# Side-chain requirements of a minibinder for a DUF3598 domain-containing protein

A phenylalanine on a loop of the target reaches between two helices of the binder and touches side chains from both. It borders a surface of β-strands on which aromatic and aliphatic residues are interspersed with charged ones. The target is a DUF3598 domain-containing protein from Cyanophyceae, and its partner is a 72-residue helical minibinder. All structures and binding effects described here are computed, not measured.

Target sequence: MPIDIQEQNWNNFCAHHLHDWHGIWTSYSAQGEVKDSFQSLRSFRANLEKTQITHTNRYIYADGKIEEKTWQLQKPFLRSIFFPQGAGAFHAEKLVAASFFAVELFFIHKNLRHSAIAAYPDGTNLTKILSIREDSTGFPSQHWSTNLDLVSERSLSENWAGTSVTMTPDLKVSPAVPANLNWQIEGNESFFFPDEISLSCPRQVEVGKPIVIAATWLVNSSYLQQITIAYDETGAFQNLKFAEFTHV

Starting binder sequence: MTMEEFYDIWDIYKMVGITPENVEELKEFFRKNNFGYISEKTLRKLLETLRAVVPDMDEDDIEEIIEIVKSQ

Structure prediction before any mutation:
């Protein structure tokens, strides 16, 4: 991977994610049942030169247990891929039979950071789904709720106009092009989280079939973001797309 | 797999940050970070996942990484 592309990816993360992110993690079964939820603080602090980031996670569990874990992040920064707008993904590099596979898709808007995880720990079956809602200004957020339960249905009004950018495996980002909102993906199941965040992912994955996983966030009545990750039929990462839509 | 095991694997997998060109780079990653909180069982699952991107890692390398982490 060329150094200038690694630097671009690192700079995109640093431009948007270097905050104290106060949040709630919620995990669900593949049937949509809440399995666990806890308050979190995910902090990213860079040194003066922005050559190293101290990443600290504090988890405050429902039973009162507190865990804190700290890591150092540095270039190259390749499993974590980010657009100039701040949206991005942490992702499995490829699907390998019987091997752990997961993706985490990130939204950024002002002081809000949201992510969704689809996980196939056995390399086949969706068994874990996570929603993470974060606010850099504090807890509780003034912008999202502490509701946990999935919504059984969600509809979206018509007349959205937007553009998308595409990141390929070499981490190059395309020019913006007109985009159509793709609300439903054939073969996927939809999970509707609180606060207008959705995840569309297949119940099963396997080498030989393309994979498309998408997250959608209705940021407000007139603005919507969508992040889509694709793997080809060989199991290789194909691209990441970030789309923005305004209600017309 | 428990949710705690999943969080540990996922968080560390993301932090590798690169595809190591060779096993020695992966060993140095484990030396520079404190992962002593991770069970041997969870660490083996993580290393199996990393083998997809570090294909020259053999069983002796896996055992060496486990010893590195145990010493932490």

Helix 1 of the starting binder supplies most of the interface. Its Phe6, Tyr7 and Trp10 lie against the target's strands, while Lys14 forms a salt bridge with target Glu104 and Met15 meets target Trp71 and Leu73. Every mutation is made in the binder, and each mutant is built on and compared with the best design so far, termed the reference.

1. The mutation is Trp10 to Phe, and predicted binding rises. In helix 1, the tryptophan lies against target Phe90, Phe100, Ala102, Val103, Glu104 and Ile117, and hydrogen-bonds to Glu104. Phenylalanine gives up that bond and the Val103 contact but keeps the rest, suggesting that a smaller, apolar ring fits this largely hydrophobic patch better. The mutant becomes the reference.

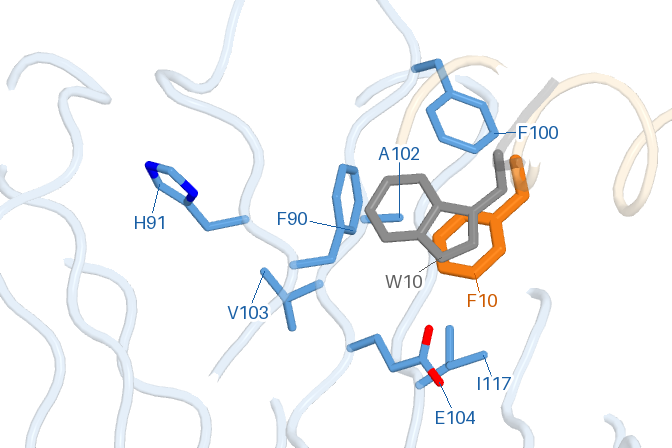
Trp10 to Phe near target Phe90, Phe100, Glu104 and Ile117, with the old side chain gray, the new one orange and target residues blue. These views use one predicted model apiece and draw its polar contacts as dashes; some don't hold up in repeat predictions, and the text doesn't count them.

2. The model here is of Phe6 to Trp, which appears to impair binding severely. Phe6, early in helix 1, sits among target Phe100, Ala119, Lys128 and Leu130. The larger indole may not fit there, but the mutant cannot be placed reliably on the target, so its contacts are unknown. Phe6 is retained.

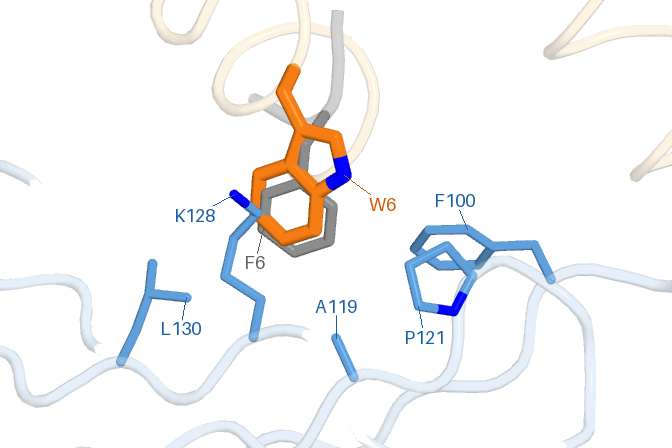
Phe6 to Trp, with target Phe100, Ala119, Lys128 and Leu130.

3. Following Ile18 to Glu, the modelled complex shows essentially unchanged binding. Near the end of helix 1, isoleucine only grazes target Arg79 and Glu93, whereas glutamate rests against target Phe77. Binder Tyr13 meanwhile loses its contacts with Arg79, so gains and losses may cancel. The mutation is not carried forward.

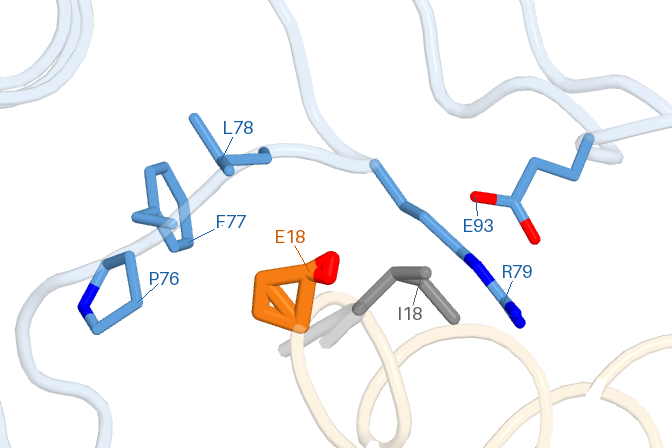
Ile18 to Glu, with target Phe77, Arg79 and Glu93.

4. Binding under Asn33 to Phe is predicted to be impaired. This loop asparagine hydrogen-bonds to the backbone of target Gln72. A phenyl ring cannot make that bond and scarcely reaches the residue, so a polar interaction is probably lost without compensating burial. The reference keeps Asn33.

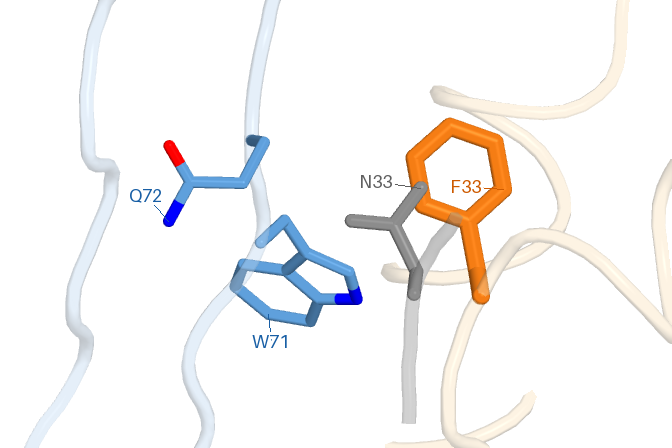
Asn33 to Phe beside target Trp71 and Gln72.

5. The joint effect of Thr49 to Ile and Met57 to Leu is to strengthen the predicted interaction. Position 49, in helix 3, touches target Phe100 before and after, and isoleucine plausibly offers the ring a more hydrophobic partner. Loop position 57 makes no persistent target contact with either side chain. Both mutations enter the reference, although their contributions cannot be separated.

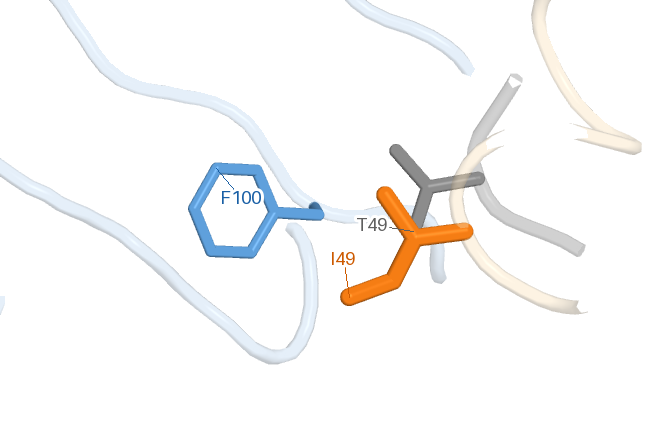
Thr49 to Ile beside target Phe100.

6. The Met15 to Trp mutant is expected to bind far less avidly than the reference. Methionine, in helix 1, contacts target His55, Trp71 and Leu73, and tryptophan exchanges Trp71 for Phe77. A rigid, bulky ring may follow this surface less well than a flexible chain does. Met15 stays.

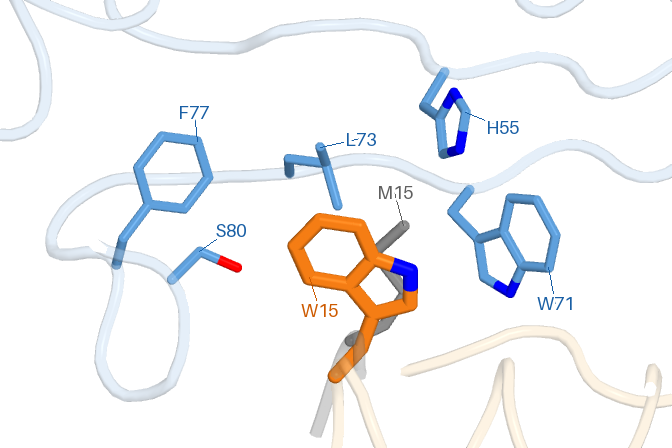
Met15 to Trp, with target His55, Trp71, Leu73 and Phe77.

7. With Lys32 to Thr, binding holds steady in the model. The helix 2 lysine only brushes target Gln74, and threonine makes no lasting contact, consistent with a peripheral position that contributes little. The reference is unchanged.

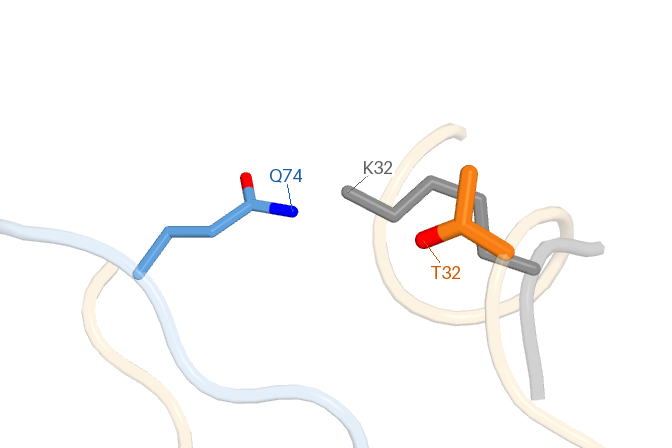
Lys32 to Thr near target Gln74.

8. Modelled next is Phe6 to Met, which appears to weaken binding greatly. The reference ring lies against target Phe100, Ala119 and Lys128, and methionine presumably cannot reproduce its broad, flat surface. The prediction gives no dependable arrangement of the complex against which to check this, and the mutation is set aside.

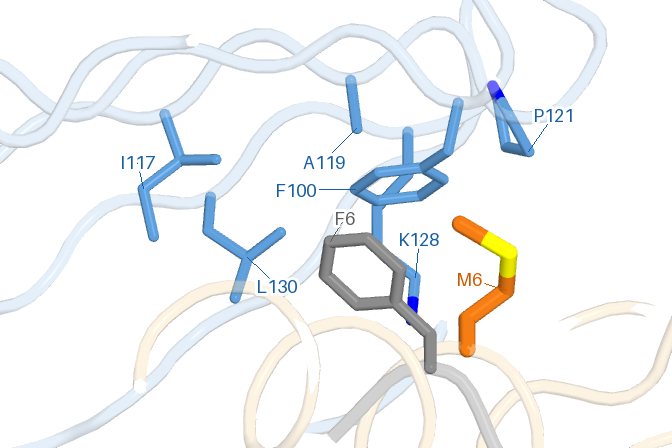
Phe6 to Met, with target Phe100, Ile117, Ala119 and Lys128.

9. After Phe6 to Trp, now in a binder carrying Ile49 and Leu57, the complex shows poorer predicted binding. The indole contacts target Ala119, Lys128 and Leu130 but loses Phe100, and binder Met1 parts from target Phe100, Pro121 and Lys128. The extra bulk seems to disturb both the local fit and the neighbouring N-terminus. Phe6 remains.

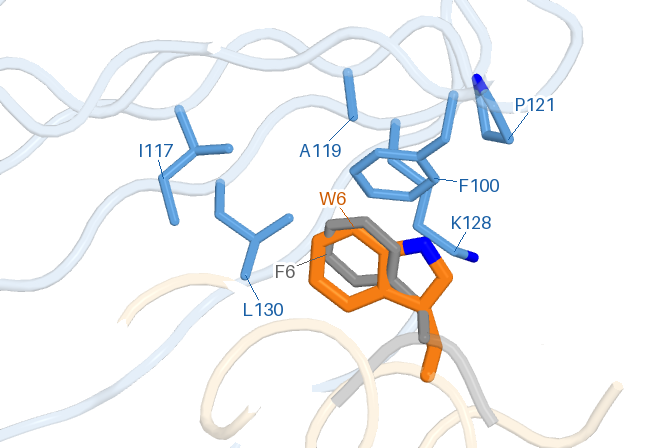
Phe6 to Trp among target Phe100, Ala119, Pro121, Lys128 and Leu130.

10. Computed binding under Lys14 to Val is improved. The helix 1 lysine touches target Phe90 and pairs with Glu104, but also lies near the positive charge of target Arg42. Valine forfeits the salt bridge and nestles against target Phe90, His91 and Ala102, while binder Met15 and Val16 gain aromatic contacts. Relief of repulsion and added apolar packing probably outweigh the lost ion pair. This mutant becomes the reference.

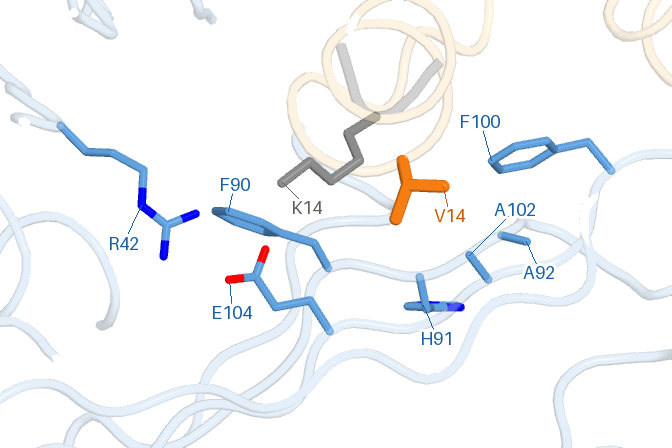
Lys14 to Val, with target Arg42, Phe90, His91, Ala102 and Glu104.

11. The main consequence of Thr19 to Arg is a much weaker predicted interaction. Threonine, at the end of helix 1, rests against target Arg79, whereas arginine merely skims target Pro76 and Leu78. A long cationic side chain may be unwelcome beside Arg79, and binder Val14 also loses target His91 and Ala102. Thr19 is kept.

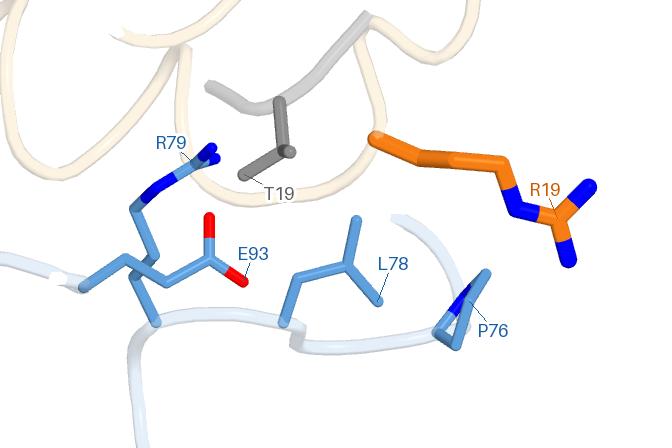
Thr19 to Arg near target Pro76, Leu78 and Arg79.

12. The Met15 to Gln mutant should, by prediction, bind far less avidly than the reference. Methionine here contacts target Trp25, His55 and Phe90, while glutamine hydrogen-bonds to His55 and touches Trp71. The new bond apparently fails to repay the cost of placing an amide among aromatic residues, and binder Val14 and Val16 lose packing as well. The reference retains methionine.

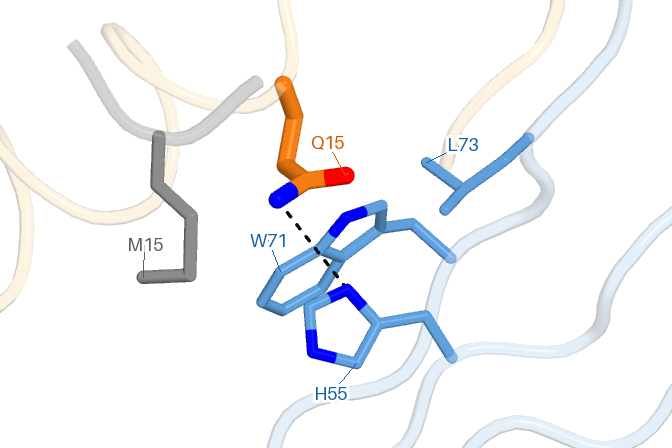
Met15 to Gln, with the old binder laid onto the new pose beside target His55, Trp71 and Leu73.

13. Phe6 to Met is tried in the Val14 background, and modelled binding drops sharply. Methionine keeps target Phe100, Lys128 and Leu130 but not Ala119 or Pro121. The binder shifts, losing the hydrogen bond from its Tyr7 to target Asp36 and the salt bridge from its Asp11 to target Lys69. The phenyl ring, which is retained, may therefore help to position the whole helix.

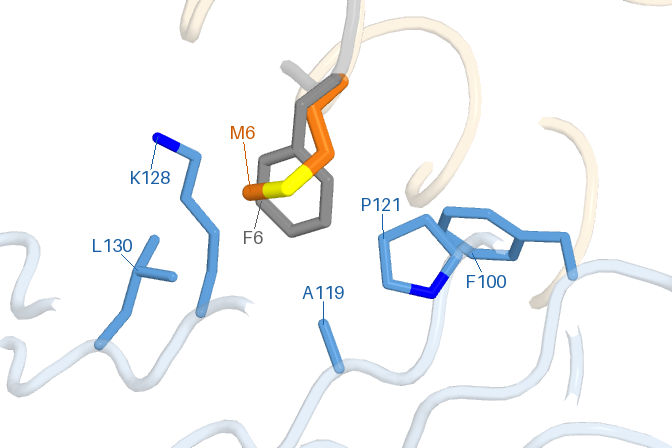
Phe6 to Met among target Phe100, Ala119, Pro121, Lys128 and Leu130.

14. The next model carries Val14 to Ala, which appears to impair binding. Alanine still touches target Phe90 and makes a backbone hydrogen bond to target Ser80, but no longer reaches His91 or Ala102. Since both side chains are uncharged, valine's advantage over alanine probably lies in filling more space. Val14 stays.

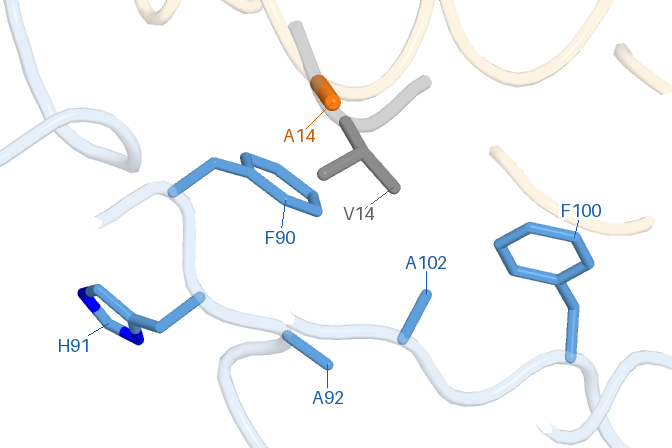
Val14 to Ala, with target Phe90, His91 and Ala102.

15. Following Ile9 to Phe, the predicted complex shows greatly impaired binding. Both side chains contact target Phe100 from helix 1. Binder Met1 loses target Phe100 and Pro121, while binder Glu4 and Tyr7 gain contacts. Crowding is possible, but these changes do not explain so large an effect. Ile9 is retained.

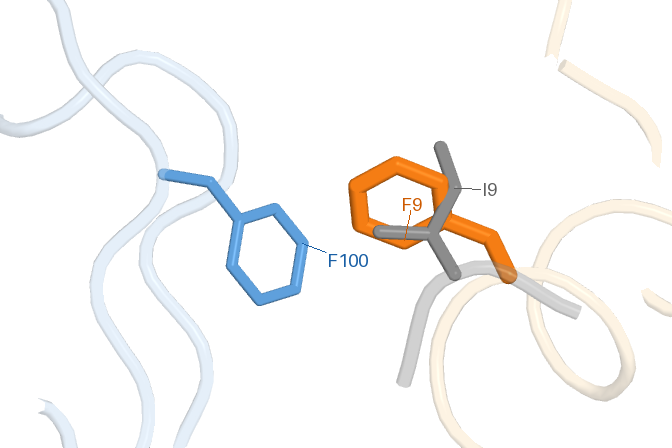
Ile9 to Phe beside target Phe100.

16. Binding under Pro20 to Val is predicted to improve. Proline, in the loop after helix 1, has no stable target contact, whereas the valine backbone hydrogen-bonds to target Arg79. The binder shifts, and its Tyr7 gains a hydrogen bond to target Ser27 and packing against Asp36. Removing the proline ring may free the backbone to settle differently. The mutant becomes the reference.

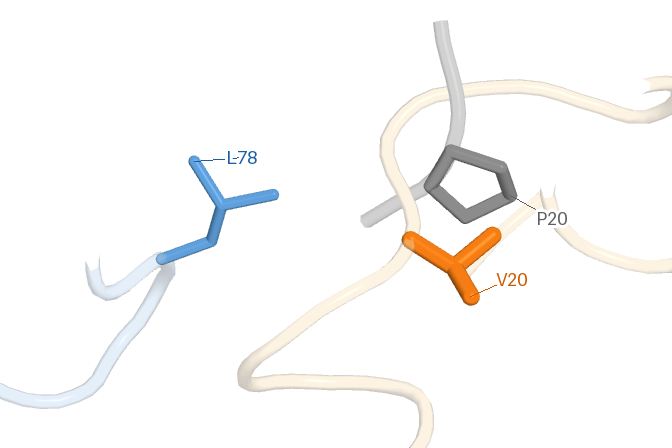
Pro20 to Val near target Leu78.

17. The point to note about Ala52 to Gly is that it leaves the predicted interaction much as it is. The helix 3 alanine lies at the margin of target Glu93, Ser99 and Phe100, and glycine makes no sustained contact, so the methyl group seems dispensable. The mutation is not adopted.

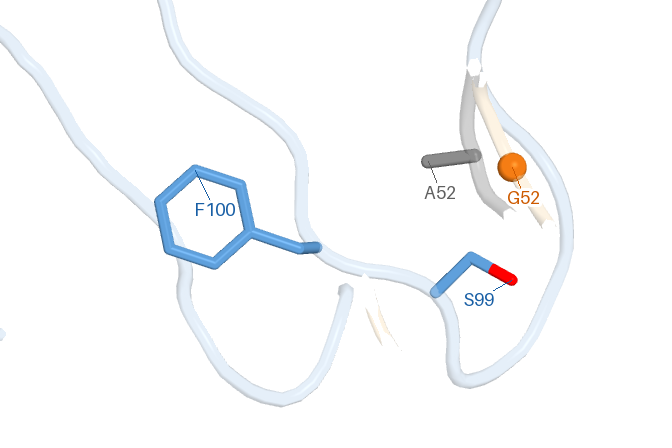
Ala52 to Gly near target Ser99 and Phe100.

18. The Ala52 to Ser mutant is expected to bind about as well as the reference. Serine, like alanine, makes only glancing contact with target Ser99 and Phe100, and its hydroxyl finds no bonding partner on the target. The position seems to tolerate small residues, and Ala52 remains.

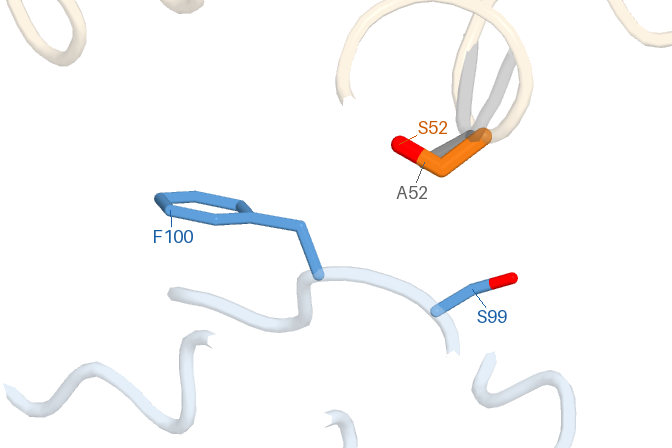
Ala52 to Ser near target Ser99 and Phe100.

The best design overall is mutant 16, which combines Trp10 to Phe, Lys14 to Val, Pro20 to Val, Thr49 to Ile and Met57 to Leu. It is predicted to bind far better than the starting design, and its interface is modelled with confidence.

Final binder sequence: MTMEEFYDIFDIYVMVGITVENVEELKEFFRKNNFGYISEKTLRKLLEILRAVVPDLDEDDIEEIIEIVKSQ

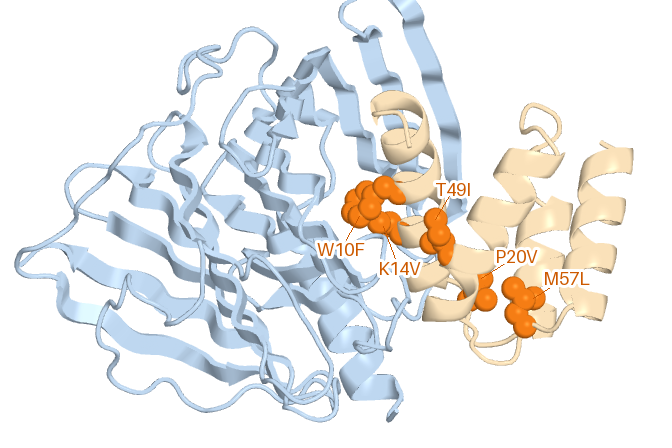
The whole final complex, with the target pale blue, the binder pale orange and side chains that differ from the start as orange spheres.

For this target, the predictions favor a mainly hydrophobic face on helix 1, with closely matched side-chain sizes. They prefer phenylalanine at binder position 6, against target Phe100, Ala119, Lys128 and Leu130, and again at position 10, against target Ile117. Valine suits position 14, beside target Phe90, and flexible, apolar methionine suits position 15, by target His55 and Trp71. Binder Tyr7 hydrogen-bonds to target Ser27 and Asp36, and binder Asp11 to target Asn57 and Tyr59, although neither position is tested by mutation.

Around this core, the models favor valine over proline at binder position 20, where the backbone engages target Arg79, and asparagine over phenylalanine at position 33. Ile49, which meets target Phe100, is supported only in combination with Leu57. The substitutions examined at positions 18, 32 and 52 make little difference. The changes predicted to cost most, and so to be avoided, are tryptophan or methionine at binder position 6, phenylalanine at 9, tryptophan or glutamine at 15, and arginine at 19.